Biochemist: The target is holo-[acyl-carrier-protein] synthase from Akkermansia.

Target sequence: MSRIAGLGMDLADMERVRQALRKNGEAFALRICTPDEWAYCRKHADPVPHLAARFAAKEAVAKALGTGIGAKCAFTDVEVVRGDAGVPSILLHGAAGVTARELGITGWFLTMTHSRLSAAATVIALAQ

Starting minibinder: DKEDEENLKEMKKIVKLLKNGELEEFKDRFSKFQLRLVQKYGLEKFQKFIGAFFAIMKKGVDEEKMIKLLKDLINS

A model of the two together, with the target as the first chain:
Amino acid sequence: MSRIAGLGMDLADMERVRQALRKNGEAFALRICTPDEWAYCRKHADPVPHLAARFAAKEAVAKALGTGIGAKCAFTDVEVVRGDAGVPSILLHGAAGVTARELGITGWFLTMTHSRLSAAATVIALAQ
Amino acid sequence: DKEDEENLKEMKKIVKLLKNGELEEFKDRFSKFQLRLVQKYGLEKFQKFIGAFFAIMKKGVDEEKMIKLLKDLINS
């Protein structure tokens, strides 16, 4: 049976993300997202809600790991991926992958949403 | 029971924080509350709760519907 190793939640301000994207363009997006994530966001008429949701999800993962965003969990170490049914999940790379492995984390639950003002994400780290 | 009453009070506080835009306190309280819920009710019931909460939140803050989600979780 999987046990709960951690939980994280975050909100991202939609207008702040919109202004950052407007000001800095793709460079801002690629500081937060992998190329595949940014390609997904750009498919939508308005990429901002999707970019904001990924920002919130990555912050939430860093909280669940107990590290915050930094040397042990960079933004691009955390990738929101989508399965066959479009269900989002978490794939970890680099330092975040090492951190999760050290904690015995074997899986993730992720839910995301966005409203007019905010994007939100909750993640749960699962261990054996 | 008494724990259920306490959880309902906390949920009402959390939803009011969200409605009022007090987002830093909302994040802090709701994160701790979510951990408590998943530990008490298990992952599957919690997943249903948080998915529905976020679906409501997408459309705007509806305090009555959000509080009802906790009542449904308690009775599940």

All structures and changes in binding discussed here are computed predictions, not measurements.

Is the binder replacement F54->K harmful or helpful to the complex?

Structural biologist: Very harmful, by prediction. F54, on the binder's third helix, lies across the target's strands at T111 to T113 and A120 to T122. With lysine there, no reliable binding arrangement emerges. Losing the ring and putting a charge against this uncharged patch probably both hurt, and F54 stays.

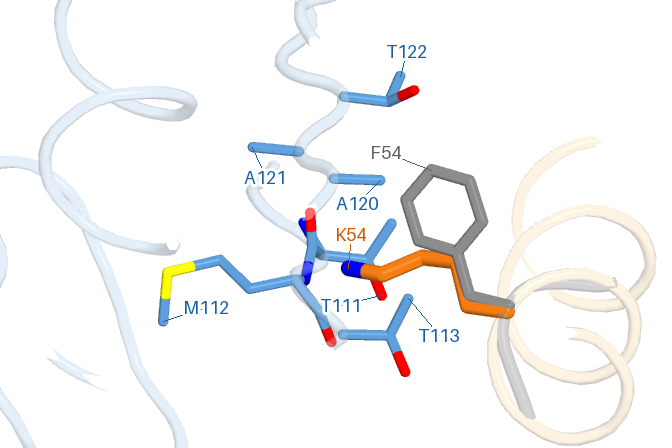
F54->K overlaid on the parent's pose, with the old side chain gray, the new one orange, and target residues T111 to T113 and A120 to T122 blue. Each close-up shows one of several predicted models, with close polar atoms joined by dashes; the text counts only contacts that most of the models share.

Biochemist: How would Q34->I change the interaction?

Structural biologist: It is expected to weaken it greatly. Q34, on the binder's second helix, rests against target L7 and hydrogen-bonds to target T122. Isoleucine's branched hydrocarbon side chain cannot make that bond, which may be part of why this candidate cannot be placed with confidence.

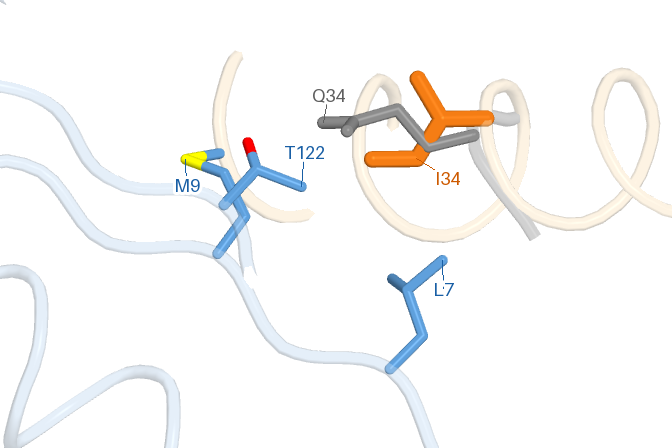
Q34->I beside target L7, M9 and T122.

Biochemist: Does the M57->F candidate lose or gain affinity?

Structural biologist: It gains predicted affinity and becomes the parent. On the third helix, methionine meets target A120, while phenylalanine also reaches T113 and S115. The broad ring seems to cover enough extra surface to outweigh a lost backbone hydrogen bond between binder F54 and target T113.

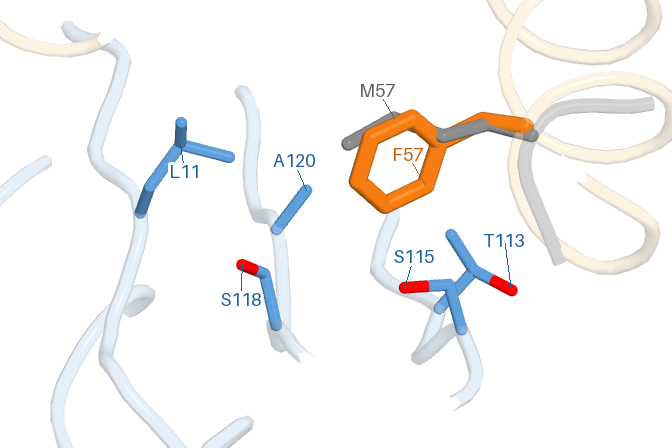
M57->F among target L11, T113, S115, S118 and A120.

Biochemist: On that parent, does L23->F help or harm?

Structural biologist: The prediction is that it harms, so leucine stays. Either side chain touches target L11 from the second helix, and binder F57 adds a contact with target S118. The contacts don't explain the decline, though the ring may be too bulky here.

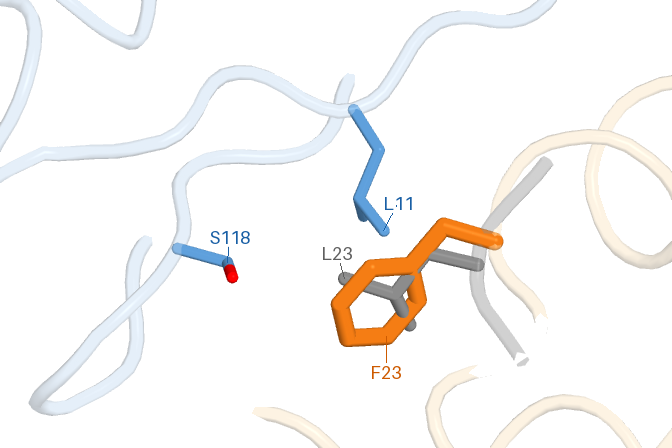
L23->F near target L11 and S118.

Biochemist: What would F46->L do to the interaction?

Structural biologist: It would sharply weaken the modelled binding. F46, on the third helix, presses against target L7 and I124, which leucine only grazes. Binder L43 picks up target I124, and binder I50 gains target T122 but loses F109. Hydrophobicity alone is apparently insufficient at position 46 without the ring's reach.

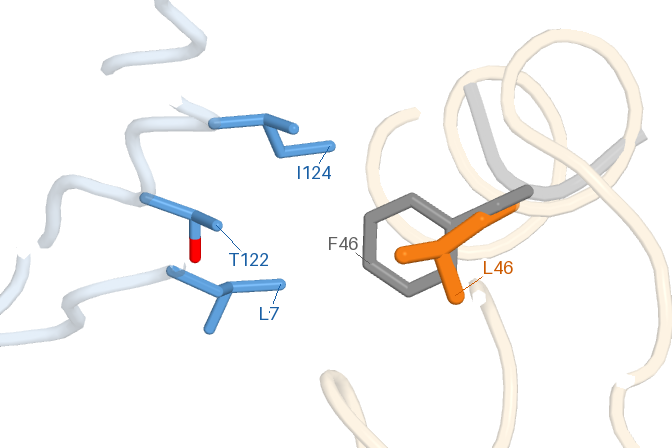
F46->L facing target L7, T122 and I124.

Biochemist: Is affinity lost or gained with F30->Y and L35->K together?

Structural biologist: Much of the predicted affinity is lost. Both sit on the second helix. F30 lies against target M9, which tyrosine hardly reaches, while lysine keeps leucine's contact with target L7. Binder K27 gains a contact with M9. A hydroxyl or a charge could be awkward beside these nonpolar residues, but the effects can't be separated.

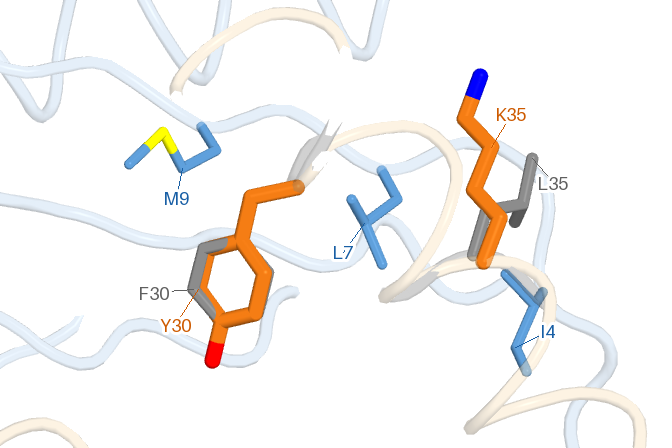
F30->Y and L35->K with target I4, L7 and M9.

Biochemist: Is pairing F30->W with L43->E helpful or harmful?

Structural biologist: Strongly harmful in the prediction, which gives no dependable complex. In the parent, F30 meets target M9, and L43, on the third helix, meets target L126. Tryptophan might crowd the first site, or glutamate's charge might be unwelcome at the second.

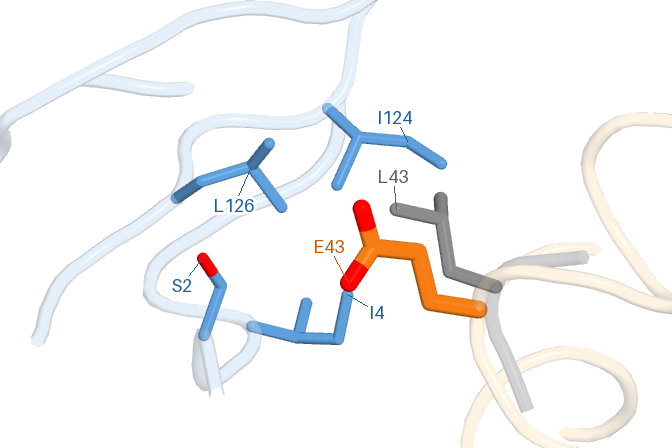
L43->E near target S2, I4, I124 and L126.

Biochemist: How would Q34->N affect binding?

Structural biologist: It is predicted to weaken it. Asparagine keeps the amide and the contact with target L7, but it is one carbon shorter, and the hydrogen bond to target T122 disappears. Among other shifts, binder I50 trades target T111 for T122. I infer that the amide needs glutamine's length.

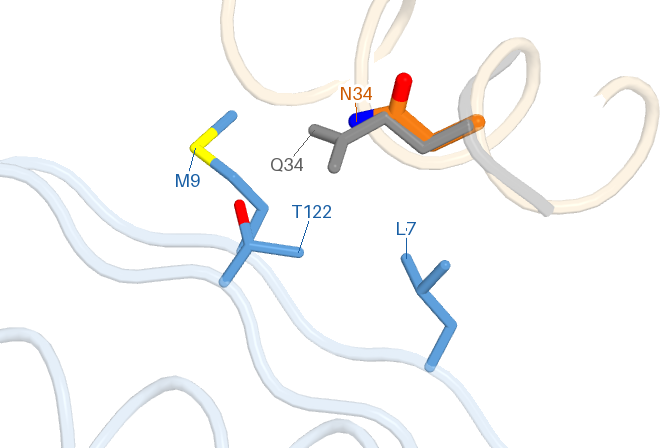
Q34->N alongside target L7, M9 and T122.

Biochemist: Does K58->N gain or lose affinity relative to the parent?

Structural biologist: Neither, as computed, and the parent keeps lysine. K58, on the third helix, only brushes target T113, H114 and S115. Asparagine hydrogen-bonds to the H114 backbone, and binder F57 gains target S118. A bond at the interface's edge may do little more than replace one to water.

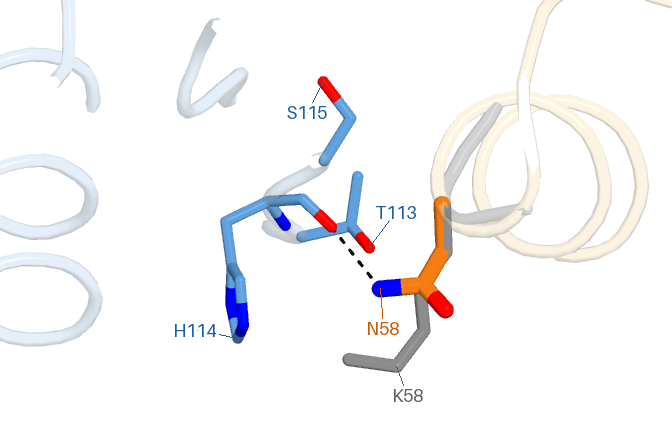
K58->N next to target T113, H114 and S115.

Biochemist: Do F26->L and F54->L together harm or help the complex?

Structural biologist: They do it considerable predicted harm. On the second helix, position 26 keeps target L11 but loses M9. Position 54 keeps target T111 and T113 but loses M112 and A120 to T122. The binder also shifts, taking its K27 away from the like charge of target K63. The smaller side chains probably leave too much surface uncovered, though neither can be blamed alone.

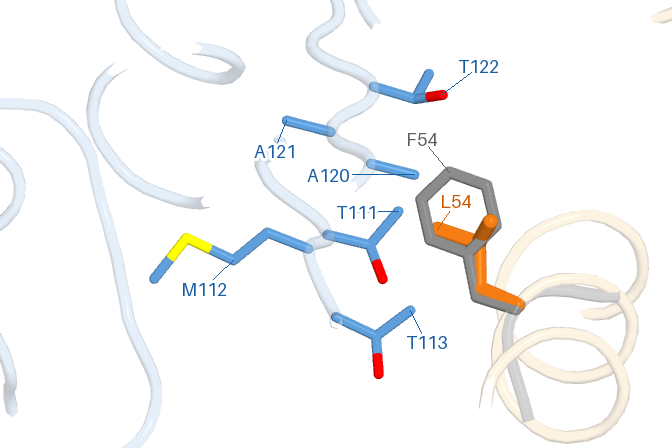
F54->L over target T111 to T113 and A120 to T122.

Biochemist: How would S31->F with F46->V change the interaction?

Structural biologist: They are expected to weaken it severely, leaving no trustworthy placement. S31, on the second helix, skims target L7 and M9, and there may be no room for a ring. Valine is smaller still than leucine, which already falls short of target L7 and I124 from position 46. Either replacement could be responsible.

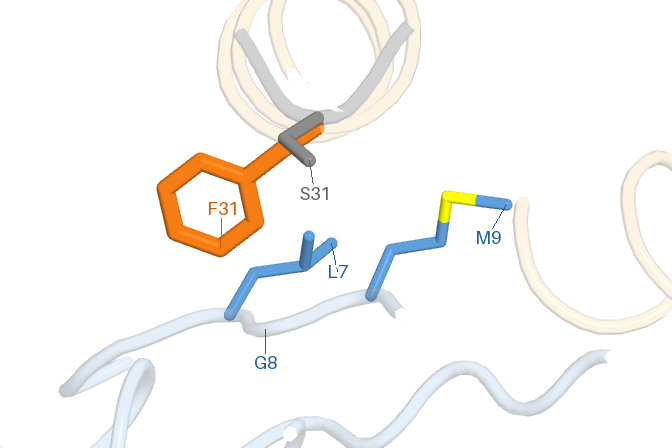
S31->F superimposed on the parent's pose, by target L7, G8 and M9.

Biochemist: Does the Q34->H candidate lose or gain affinity?

Structural biologist: It loses a great deal, by prediction. Histidine keeps the contact with target L7 and the hydrogen bond to T122, and also leans on T122, as does binder I50. Meanwhile binder F30 loses target M9, and binder F57 loses target A120. So the bond alone isn't enough. Glutamine may supply it with a flexibility that leaves neighbouring contacts undisturbed.

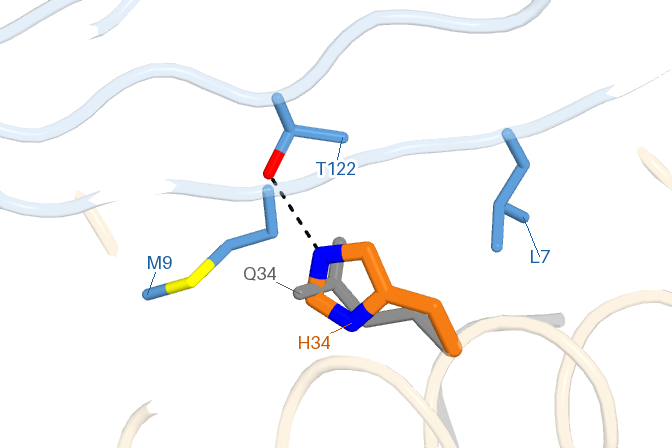
Q34->H with target L7, M9 and T122.

Biochemist: Is K27->R combined with F54->Q harmful or helpful?

Structural biologist: Very harmful as modelled, with no convincing bound arrangement. The parent's K27, on the second helix, touches target D10 and L11 and forms a salt bridge with D10. Arginine preserves the charge but changes the shape, while glutamine removes the ring that covers the target's strands. Both could contribute.

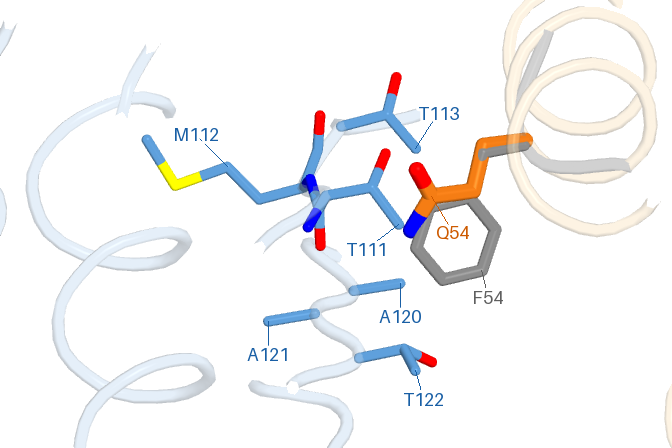
F54->Q laid onto the parent's pose, with target T111 to T113 and A120 to T122.

Biochemist: What would F54->Y do to binding?

Structural biologist: It would strengthen predicted binding, and this candidate becomes the parent. Tyrosine keeps the ring's target contacts except M112 and adds a hydrogen bond to T122. Target M9 gains binder K27 and loses binder F30. Unlike lysine, leucine or glutamine, tyrosine offers a flat aromatic face plus a hydroxyl, which plausibly suits this threonine-rich patch.

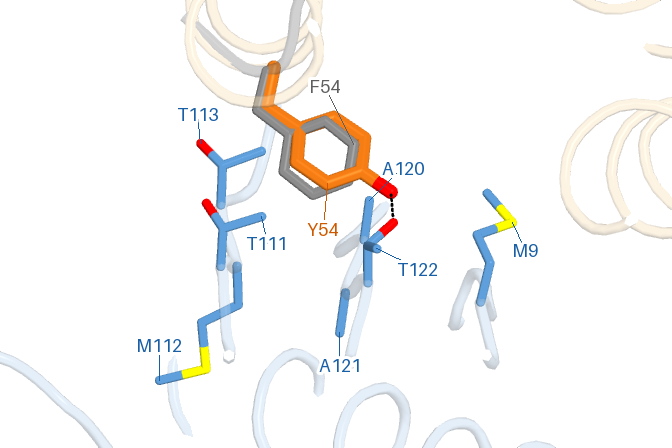
F54->Y amid target M9, T111 to T113 and A120 to T122.

Biochemist: Does K27->R on its own gain or lose affinity?

Structural biologist: Its computed affinity falls steeply, so lysine stays. Both side chains touch target M9, D10 and L11, form a salt bridge with D10, and lie near the positive charge of target K63. These unchanged contacts offer no explanation, but conserving the charge evidently doesn't make a replacement safe.

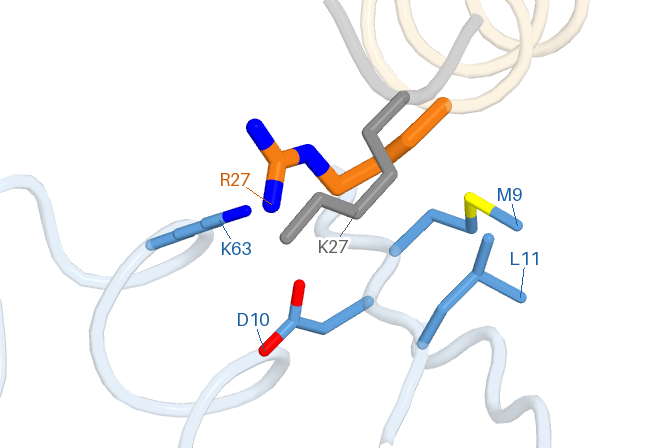
K27->R beside target M9, D10, L11 and K63.

Biochemist: Do L23->N and F33->L together help or harm?

Structural biologist: They are predicted to help, and both pass into the new parent. Both are on the second helix. Asparagine keeps leucine's contact with target L11, while position 33 has no consistent target contact before or after. Binder F46 gains target T122. A subtle adjustment of the helices is possible, but neither replacement can take the credit alone.

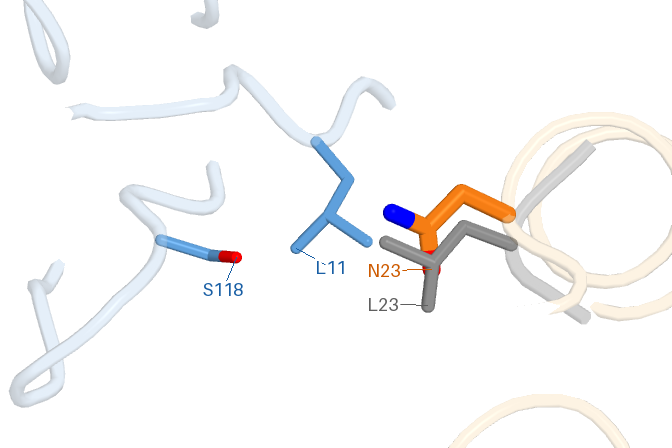
L23->N close to target L11 and S118.

Biochemist: How would F30->N with F57->L change the interaction?

Structural biologist: The prediction is little change, so neither is kept. Asparagine retains position 30's contact with target M9. F57 covers target L11, T113, S115, S118 and A120, whereas leucine merely grazes T113, S115 and A120. New contacts may compensate, since binder Q34 reaches target M9 and binder L43 reaches target I4 and F109. The two replacements might also offset each other.

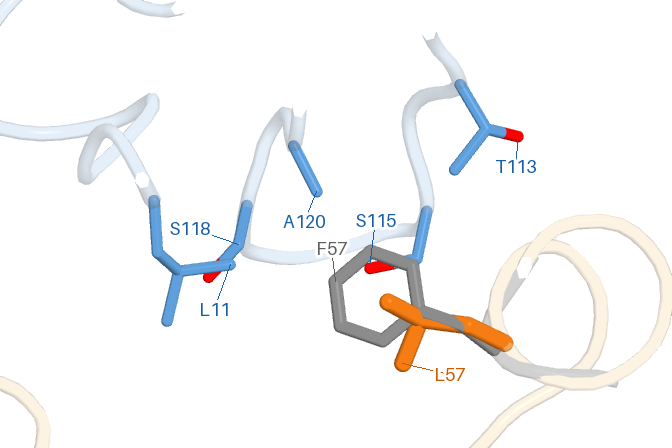
F57->L among target L11, T113, S115, S118 and A120.

Biochemist: Does the candidate with L18->I and L43->A lose or gain affinity?

Structural biologist: It loses predicted affinity, and the parent stands. Position 18, on the first helix, gives up a faint contact with target L11. Alanine at 43 loses target L126 and only skims I4 and F109. Binder L35 and F57 also lose target L7 and A120, respectively. Reduced hydrophobic coverage is a plausible cause, though the pair doesn't isolate position 43.

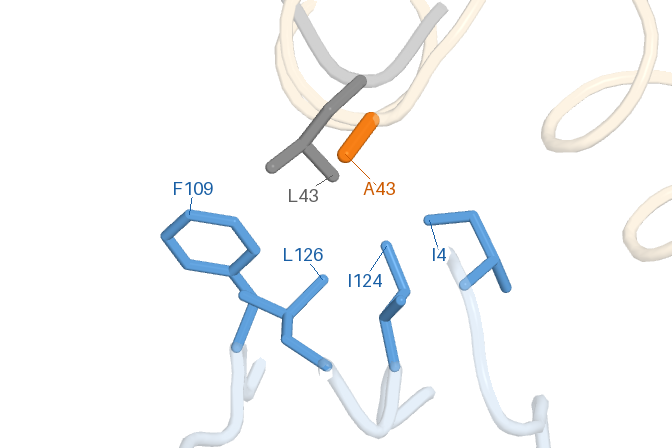
L43->A near target I4, F109, I124 and L126.

Biochemist: Which candidate is best overall?

Structural biologist: The one carrying L23->N, F33->L, F54->Y and M57->F. It is predicted to bind far better than the starting design, and its interface is modelled with confidence.

Its sequence: DKEDEENLKEMKKIVKLLKNGENEEFKDRFSKLQLRLVQKYGLEKFQKFIGAFYAIFKKGVDEEKMIKLLKDLINS

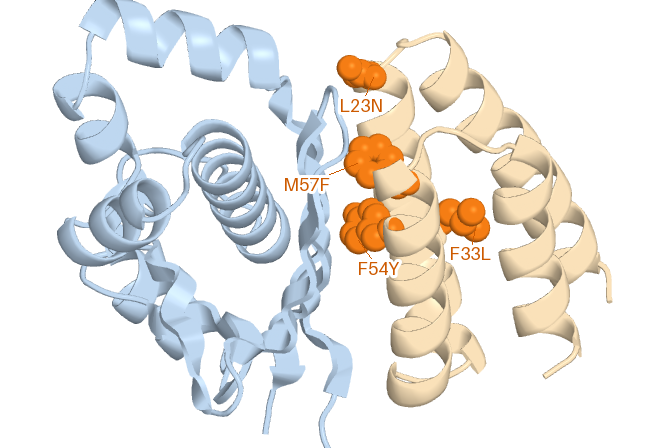
The whole final complex, with the target pale blue, the binder pale orange and the side chains that differ from the start as orange spheres.

Biochemist: What does this target want from a binder?

Structural biologist: The predictions favor two helices that cover the target's strands with large hydrophobic side chains and a few well-placed polar groups. On the binder's third helix, that means phenylalanine at 46 against target L7 and I124, and an aromatic ring at 54, preferably tyrosine bonding to target T122. Phenylalanine is preferred to methionine at 57, although leucine is tolerated alongside F30->N.

On the second helix, they favor glutamine at 34, also bonding to target T122, and lysine at 27, paired with target D10. Evidence from paired replacements is less certain, but supports keeping binder F26 against target M9 and L11, keeping binder L43 against target L126, and taking N23 together with L33.

The predictions argue against shrinking the ring at 46, putting lysine at 54, enlarging 23 to phenylalanine, or exchanging Q34 for isoleucine. Even chemically related substitutes, such as arginine at 27 and asparagine or histidine at 34, are expected to weaken binding.